Engineer: The target is a DUF3862 domain-containing protein from Lactobacillus, possibly a single domain of it.

Target sequence: MFKRIKKIKKLAMTISMVFAAVKAVESYGKKVQDKNKQKQVVENSRILQAKKLREKFNLVNVGDLTDDGHGGSNESEILELFGEPDVITDSKIQDIDVKVYTWRRNMIILTIQLTSDHVISKNITGFRWGERPEKLTLEVFDNLETNSSYSSIIGLIDEPDGYNESRINDHSLITATWRTGLNGRRGANAILLFRDDQLIDKSQVHLA

Starting antibody Fv: VH: EVQLVESGGGLVQPGGSLRLSCAASGFTLRLYRIHWVRQAPGKGLEWVASILAAVGKTYYADSVKGRFTISADTSKNTAYLQMNSLRAEDTAVYYCARYDNKSDKTYWGQGTLVTVSS VL: DIQMTQSPSSLSASVGDRVTITCRASQSIYNDLAWYQQKPGKAPKLLIYSASRLQSGVPSRFSGSRSGTDFTLTISSLQPEDFATYYCQQYKSIPWTFGQGTKVEIK

The predicted pose of the binder on its target:
Amino acid sequence: MFKRIKKIKKLAMTISMVFAAVKAVESYGKKVQDKNKQKQVVENSRILQAKKLREKFNLVNVGDLTDDGHGGSNESEILELFGEPDVITDSKIQDIDVKVYTWRRNMIILTIQLTSDHVISKNITGFRWGERPEKLTLEVFDNLETNSSYSSIIGLIDEPDGYNESRINDHSLITATWRTGLNGRRGANAILLFRDDQLIDKSQVHLA
Amino acid sequence: EVQLVESGGGLVQPGGSLRLSCAASGFTLRLYRIHWVRQAPGKGLEWVASILAAVGKTYYADSVKGRFTISADTSKNTAYLQMNSLRAEDTAVYYCARYDNKSDKTYWGQGTLVTVSS
Amino acid sequence: DIQMTQSPSSLSASVGDRVTITCRASQSIYNDLAWYQQKPGKAPKLLIYSASRLQSGVPSRFSGSRSGTDFTLTISSLQPEDFATYYCQQYKSIPWTFGQGTKVEIK
Repeated sequence: MFKRIKKIKKLAMTISMVFAAVKAVESYGKKVQDKNKQKQVVENSRILQAKKLREKFNLVNVGDLTDDGHGGSNESEILELFGEPDVITDSKIQDIDVKVYTWRRNMIILTIQLTSDHVISKNITGFRWGERPEKLTLEVFDNLETNSSYSSIIGLIDEPDGYNESRINDHSLITATWRTGLNGRRGANAILLFRDDQLIDKSQVHLA
Repeated sequence: EVQLVESGGGLVQPGGSLRLSCAASGFTLRLYRIHWVRQAPGKGLEWVASILAAVGKTYYADSVKGRFTISADTSKNTAYLQMNSLRAEDTAVYYCARYDNKSDKTYWGQGTLVTVSS
Repeated sequence: DIQMTQSPSSLSASVGDRVTITCRASQSIYNDLAWYQQKPGKAPKLLIYSASRLQSGVPSRFSGSRSGTDFTLTISSLQPEDFATYYCQQYKSIPWTFGQGTKVEIK
């Protein structure tokens, strides 16, 4: 009698402990799954905000440093698009006073240079478009022709991830960098240089 | 060719409502800030409102804030000015305008007359 | 808000006269100033942008200049088609603000 009651009590305690352990494992698994879903929601929000920032960057017009920034977006337009800069510094280019505005958004660094309240240079680094068709292969790269326009190039291989544009003495310079939308091994990239809307130089690493 | 065409003006009683349209052609409206500017009979020019649809930013003159709403339909390449609680002092020719610092041109429509009278 | 004070409010002149119209900004607007010509029943026509730059198709008798916050539109030799109302406009910031206008009338 007493041995049988002790045996039943041990079995009931063991079954209860197994249920508690299973519930604890299920509750822990739910917490981990919820935490991973929250991380994914935050990351998706950051990706959307980064694309919105890059689209705003595309709205900025670049004026000529030696023509009082003529043709460039003005400071009020820049502040409307991007808000207050994180850093403002004063500089000179060819003895012309320039203000340098810098915004940091996660890994993205946005730099706008102004003279006479107008943009004369814009630069974005650390941005990536993310997953997109791999239009830029080594074969496509090799066939990109000197003197091709920027618009014709991005029609073939989509927009670059990184972009720099400046104007001085009625001449423009664009440096464009692809790190996504390309085919190659890890670390593959391409850099194209345009002067006066004509491709003048190209380089690549690890395209296939 | 860049063009802006206003429409929707007319006679309306005080307290009434009217919606103006600014149909754009020759450019993508979403990418440029569109302004409404008005001119009362025999008076100067007064800025009213503006919108940059690509960013969703709007601004209003204090004289119209809370009564007027600027909007855009990018699929129709058209901006709108919804005018509510109209007053006699809102009587004016209403112009839509676009300034583009890259081309250094301001493009104006021909205007549409709004008359607020009993 | 940036106030634009334009003078004179009106003037009378003869064909061939030199005409000068001034605007003063209440604060620095750098070169972000335009001049417009307006004839009755018409939209404003851009004459000068960036304080001193002549719009394409505008006659060279029109010129603009800046000294600090003071801006000047000059018509070197008035022509019959120049009798109109002229406005200055700042576009440095929103809201856009306009001068009160100057009516140029035949003497």

Analyst: Every structure and every change in binding here is a computer prediction, not a laboratory measurement.

Engineer: Numbering each chain sequentially, the first candidate has arginine in place of VH Tyr59, in CDR-H2. What does that do?

Analyst: The tyrosine has no contacts to report, since the starting antibody cannot be placed reliably on the target. With arginine, predicted affinity increases. Arg59 forms a salt bridge with Glu80 on a target helix, and that charge pairing may help settle the antibody in one position. This becomes the incumbent.

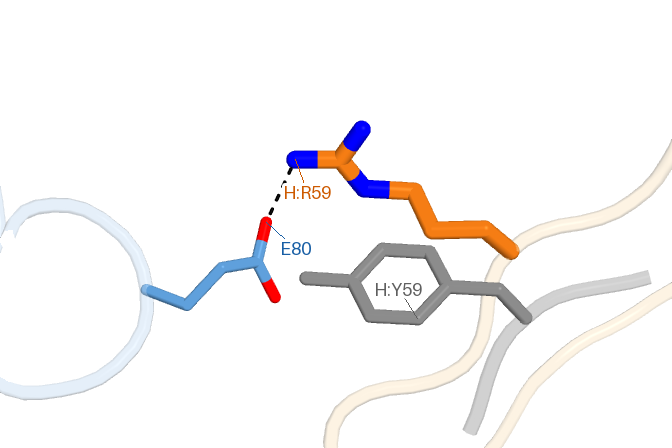
Arginine in place of VH Tyr59 beside target Glu80, with the old side chain gray, the new one orange and target residues blue. Dashes in these pictures mark polar contacts in a single prediction; some don't hold up in repeat predictions, and the text doesn't count them.

Engineer: In the same loop, VH Lys57 only grazes target Glu80. What about tyrosine in its place?

Analyst: That candidate is predicted to bind better, and the swap is kept. Tyr57 hydrogen-bonds to the target's Lys56 and lies against Glu80 and Leu81. The ring probably offers these helical residues a broad surface that a flexible lysine does not, while removing a positive charge near Lys56.

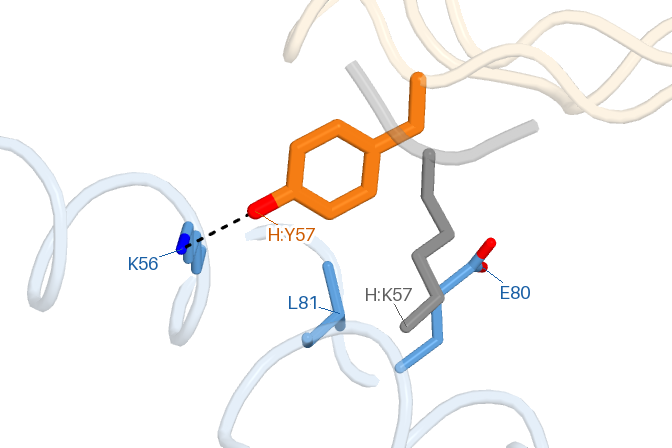
Tyrosine in place of VH Lys57, with target Lys56, Glu80 and Leu81.

Engineer: VH Arg33, in CDR-H1, makes a salt bridge with target Glu80. How does isoleucine fare there?

Analyst: Computed binding goes down sharply, and the complex no longer has a dependable arrangement. Isoleucine is short and uncharged, so it cannot pair with a carboxylate. The salt bridge looks like an anchor, and Arg33 stays.

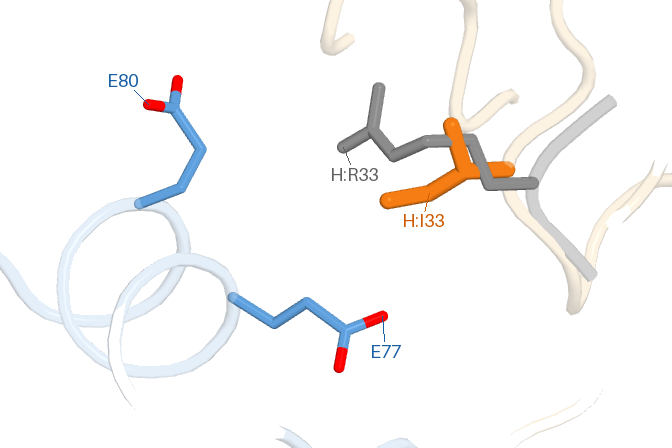
Isoleucine in place of VH Arg33, with target Glu77 and Glu80.

Engineer: Take glycine in place of VH Asn101, in CDR-H3, with tyrosine in place of VL Lys92, in CDR-L3. What do the old residues touch, and what happens?

Analyst: Asn101 brushes the target's Asn61, Gly71, Gly72, Ser73 and Glu77. Lys92 has backbone hydrogen bonds with Asn74 and Ser76, and salt bridges with Glu75 and Asp117. The pair is computed to be strongly unfavorable and is dropped. No clear docking remains. Losing the lysine's charge is a plausible cause, but glycine could also loosen CDR-H3, and the effects cannot be separated.

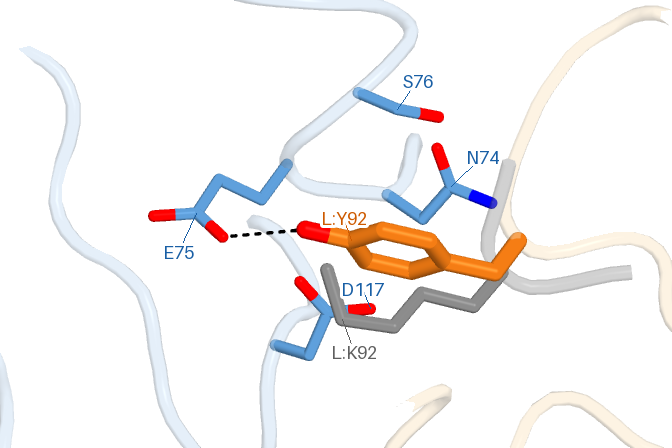
Tyrosine in place of VL Lys92, with target Asn74, Glu75, Ser76 and Asp117.

Engineer: VL Arg53, in CDR-L2, forms a salt bridge with target Asp67, hydrogen-bonds to its backbone and rests against His70. What if methionine takes its place?

Analyst: The swap is expected to reduce affinity greatly, so the incumbent stands. The antibody's position becomes uncertain. Methionine is long enough to offer some packing, but it has neither arginine's charge nor its hydrogen-bond donors, which this acidic target loop appears to need.

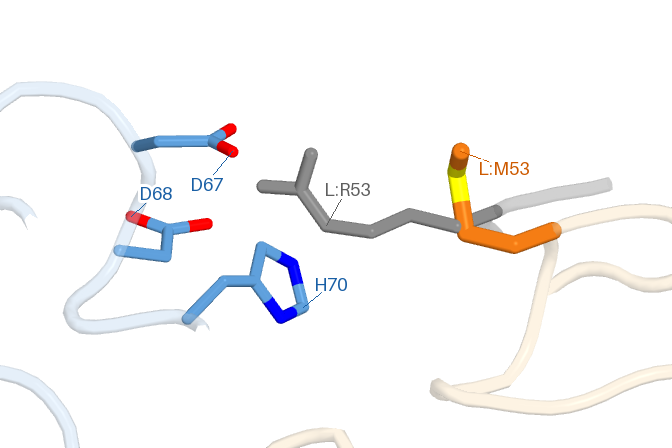
Methionine in place of VL Arg53, with target Asp67, Asp68 and His70.

Engineer: What about valine in place of VH Ala54, with histidine in place of the framework residue VL Tyr49? The alanine sits against target Leu59, and the tyrosine against His70.

Analyst: Predicted affinity is about the same, and neither is adopted. Val54 still meets Leu59, while His49 only skims His70. Either both swaps matter little, or a gain at one offsets a loss at the other.

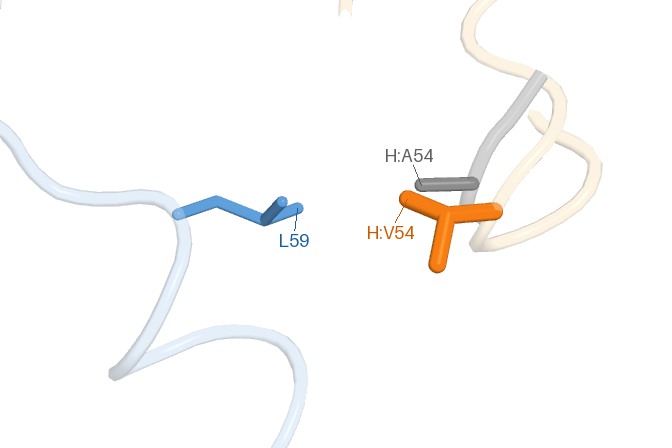
Valine in place of VH Ala54, with target Leu59.

Engineer: VH Leu52, in CDR-H2, has only slight contact with target Leu59. How does proline in its place do?

Analyst: It is predicted to bind far worse, with no trustworthy placement on the target. So faint a contact does not explain the loss. Proline restricts the backbone and lacks an amide hydrogen, so it may distort the loop carrying Ala54, Tyr57 and Arg59. The leucine remains.

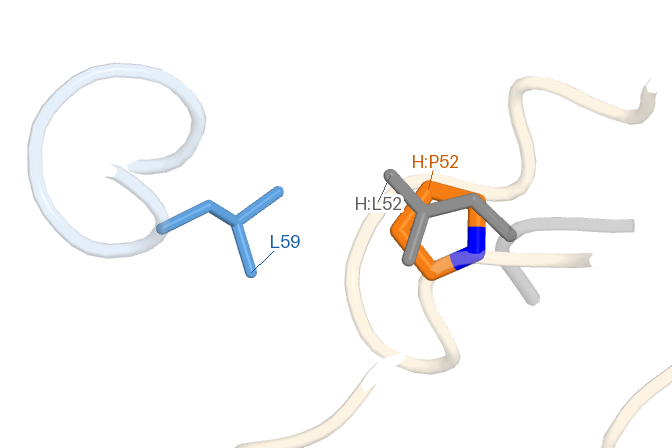
Proline in place of VH Leu52, with target Leu59.

Engineer: VH Ser103, in CDR-H3, has no consistent contact with the target. Does aspartate in its place change anything?

Analyst: Computed binding holds roughly steady, and the incumbent is unchanged. Asp103 just reaches the target's His70. The position seems to lie at the rim, where a negative charge is tolerated but finds no firm partner.

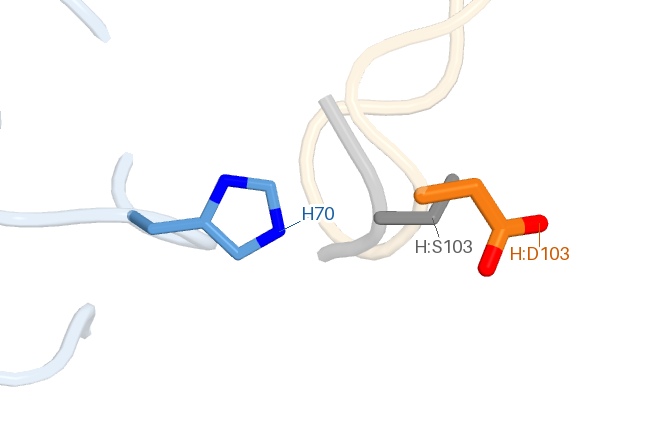
Aspartate in place of VH Ser103, with target His70.

Engineer: Consider serine in place of VH Lys102, with proline in place of VL Tyr91. The lysine lightly touches target Asn61 and Gly71, and the tyrosine has a backbone hydrogen bond with Asn74.

Analyst: Predicted affinity decreases, so both are set aside. Ser102 keeps the same light contacts, but Pro91 loses the hydrogen bond and merely brushes Asn74. Proline may reshape CDR-L3, though the loss of the lysine could also contribute.

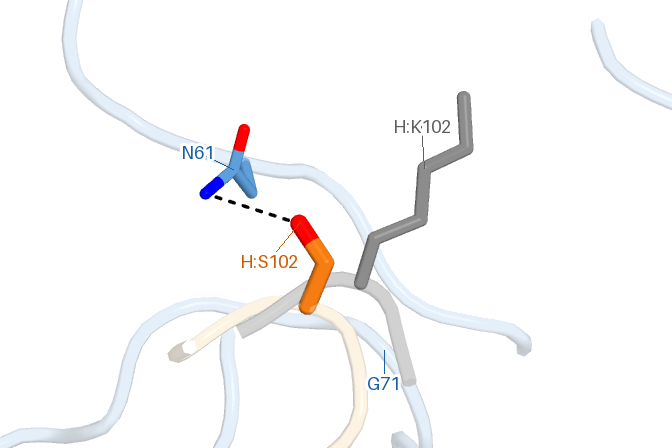
Serine in place of VH Lys102, with target Asn61 and Gly71.

Engineer: What about serine in place of VH Asn101, with glutamate in place of VH Ser103? Asn101 still has its loose contacts around target Asn61 and Gly72, and Ser103 has nothing steady.

Analyst: Together they are computed to be favorable, making a new incumbent. Ser101 hydrogen-bonds to the target's Asn61, Glu103 grazes His70, and VL Tyr49 no longer rests against His70. A small hydroxyl side chain may fit neatly beside Asn61, but with two swaps at once, the credit is uncertain.

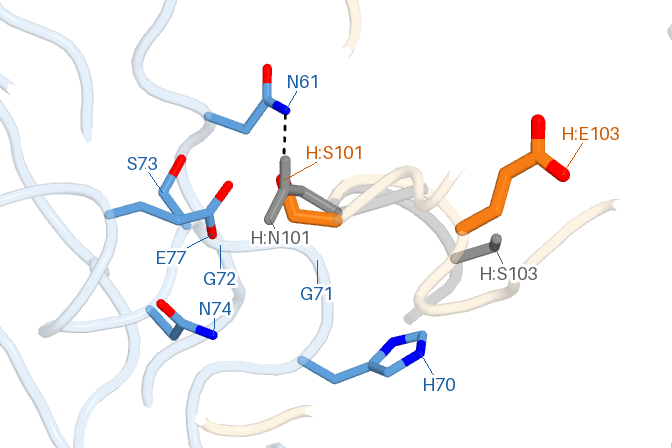
Serine in place of VH Asn101 and glutamate in place of VH Ser103, with target Asn61, His70, Gly71, Gly72, Ser73, Asn74 and Glu77.

Engineer: VL Asn31, in CDR-L1, just reaches target Asp68. How does glutamine in its place compare?

Analyst: There is essentially no change in predicted affinity, and Asn31 stays. The longer side chain does gain a hydrogen bond to the backbone of Asp68. Such a bond may only replace one made with water, so a new contact need not bring a benefit.

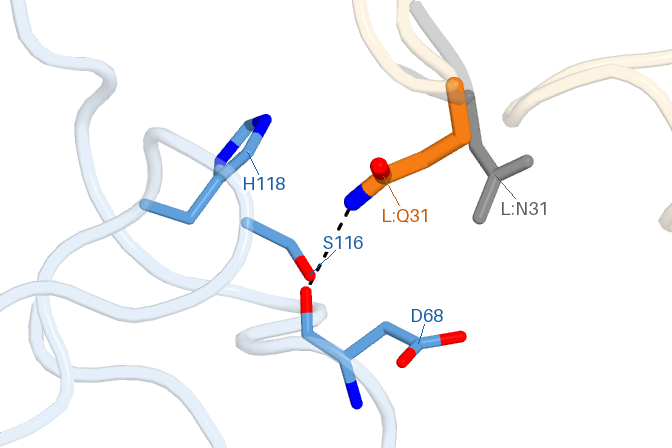
Glutamine in place of VL Asn31, with target Asp68, Ser116 and His118.

Engineer: Suppose we have serine in place of VL Asp32 and tryptophan in place of VL Tyr91. Asp32 hydrogen-bonds to and presses against His118 on a target strand, and Tyr91 has its backbone bond with Asn74.

Analyst: This candidate is predicted to bind much worse and goes no further. Both hydrogen bonds disappear, leaving only faint contacts with His118 and Asn74. Serine may be too short to hold the histidine, and the bulky tryptophan may shift CDR-L3. Either or both could be responsible.

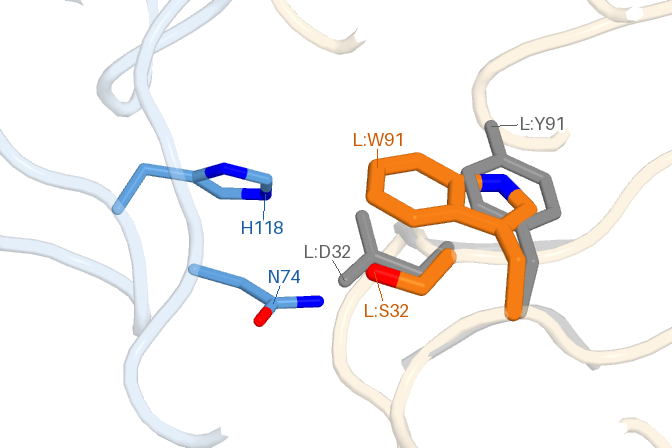
Serine in place of VL Asp32 and tryptophan in place of VL Tyr91, with target Asn74 and His118.

Engineer: And serine in place of VH Glu103, with lysine in place of VL Tyr91? The glutamate skims target His70, and the tyrosine again has the backbone bond with Asn74.

Analyst: Computed binding goes up, and this becomes the incumbent. The restored Ser103 also skims His70, Lys91 preserves the bond with Asn74, and VH Asp104 loses its packing against His70. These contacts do not account for the gain. Removing a negative charge and adding a positive one may suit this acidic surface, though neither swap is assessed alone.

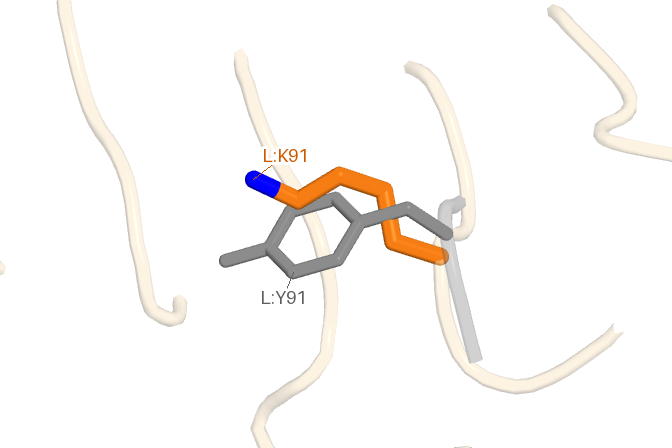
Lysine in place of VL Tyr91, with no target residue close enough to be drawn.

Engineer: VH Leu31, in CDR-H1, makes glancing contact with target Leu59. What does asparagine do in its place?

Analyst: Predicted affinity stays about level, and the swap is not carried forward. Asn31 has no lasting contact with the target, which suggests that the leucine's touch contributes little.

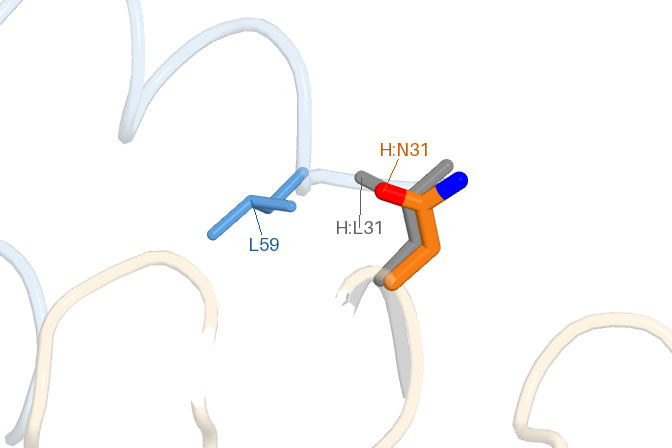
Asparagine in place of VH Leu31, with target Leu59.

Engineer: Take leucine in place of VH Arg30, with aspartate in place of VH Tyr57. Arg30 has no regular target contact, while Tyr57 hydrogen-bonds to target Lys56 and covers Glu80 and Leu81.

Analyst: The combination is expected to reduce affinity severely, so the incumbent holds. Leu30 also finds no partner, while Asp57 gives up the ring's contacts and sits near the like-charged Glu80. VH Ala54 loses its contact with Leu59, and VL Lys92 its backbone bond with Asn74. Repulsion and lost packing at position 57 are the likelier explanation, although the other swap cannot be ruled out.

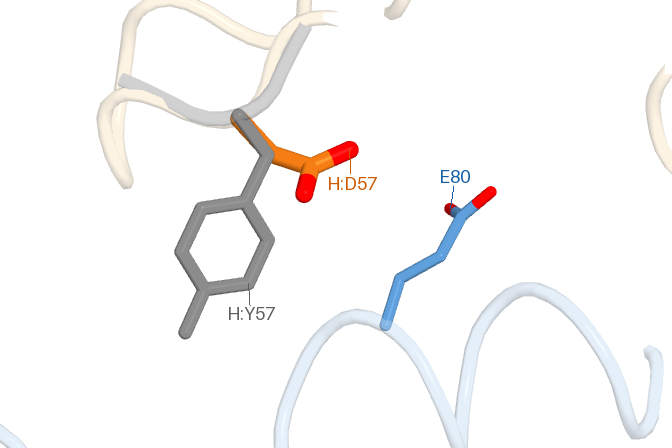
Aspartate in place of VH Tyr57 near target Glu80, with the old binder laid onto the new pose.

Engineer: What about asparagine in place of VH Ser101, with alanine in place of VH Lys102? In the incumbent, the serine hydrogen-bonds to target Asn61 and the lysine lies against it.

Analyst: They are computed to be unfavorable and are not kept. Asn101 retains a hydrogen bond to Asn61 and nestles against it and Gly72, whereas Ala102 only grazes Gly71. Since position 101 stays engaged, losing the lysine's reach and charge may be the cost, but this pair cannot establish that.

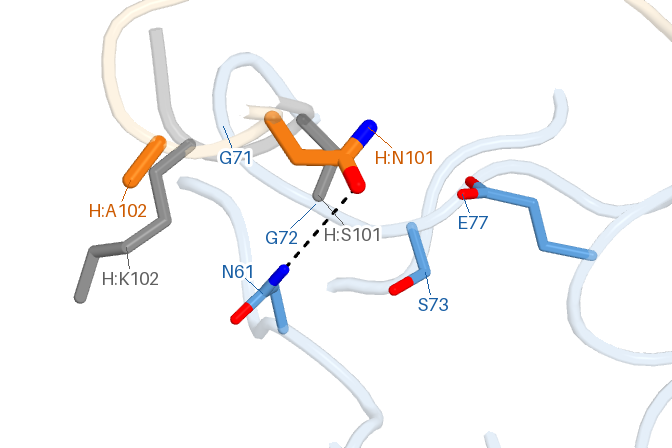
Asparagine in place of VH Ser101 and alanine in place of VH Lys102, with target Asn61, Gly71, Gly72, Ser73 and Glu77.

Engineer: Which design comes out best overall?

Analyst: The one with Tyr57, Arg59 and Ser101 in VH and Lys91 in VL. It is predicted to bind far better than the start, with moderate confidence in the modelled interface.

Its sequence is: VH: EVQLVESGGGLVQPGGSLRLSCAASGFTLRLYRIHWVRQAPGKGLEWVASILAAVGYTRYADSVKGRFTISADTSKNTAYLQMNSLRAEDTAVYYCARYDSKSDKTYWGQGTLVTVSS VL: DIQMTQSPSSLSASVGDRVTITCRASQSIYNDLAWYQQKPGKAPKLLIYSASRLQSGVPSRFSGSRSGTDFTLTISSLQPEDFATYYCQQKKSIPWTFGQGTKVEIK

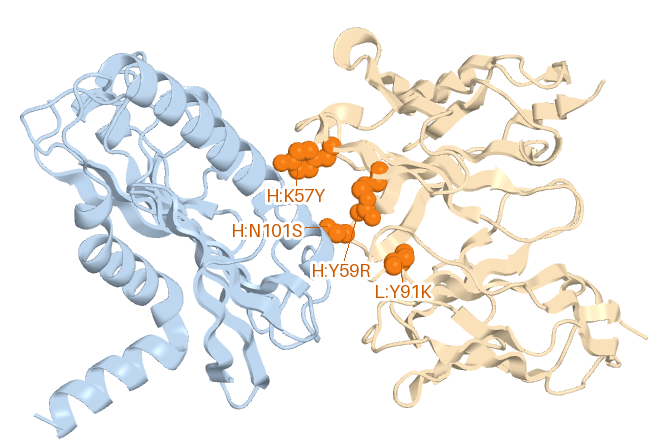
The whole final complex, with the target pale blue, the binder pale orange and the side chains that differ from the start as orange spheres.

Engineer: So what does this target want from a binder?

Analyst: The predictions favor positive side chains facing its acidic residues: VH Arg33 at Glu80, VL Arg53 at Asp67 and VL Lys92 at Asp117. VH Arg59 helps when introduced, although its salt bridge is not evident in the final complex. Along the helices, they favor tyrosine at VH 57 against Lys56, Glu80 and Leu81, with a small nonpolar residue at VH 54 beside Leu59.

Polar contacts carry much of the rest. VH Ser101 and Lys102 meet Asn61, VL Lys91 and Lys92 make backbone bonds with Asn74, and VL Asp32 holds His118 despite lying near Asp117. VL Tyr30 rests against Ser116 and Asp117, but is never varied. VH 31, VH 103 and VL 31 appear tolerant.

The predictions argue against nonpolar replacements for VH Arg33 or VL Arg53, and against proline at VH 52. Less certainly, because the evidence comes from paired swaps, they disfavor an acid at VH 57, proline or tryptophan at VL 91, a shorter side chain at VL 32, and removing the lysine at VH 102 or VL 92.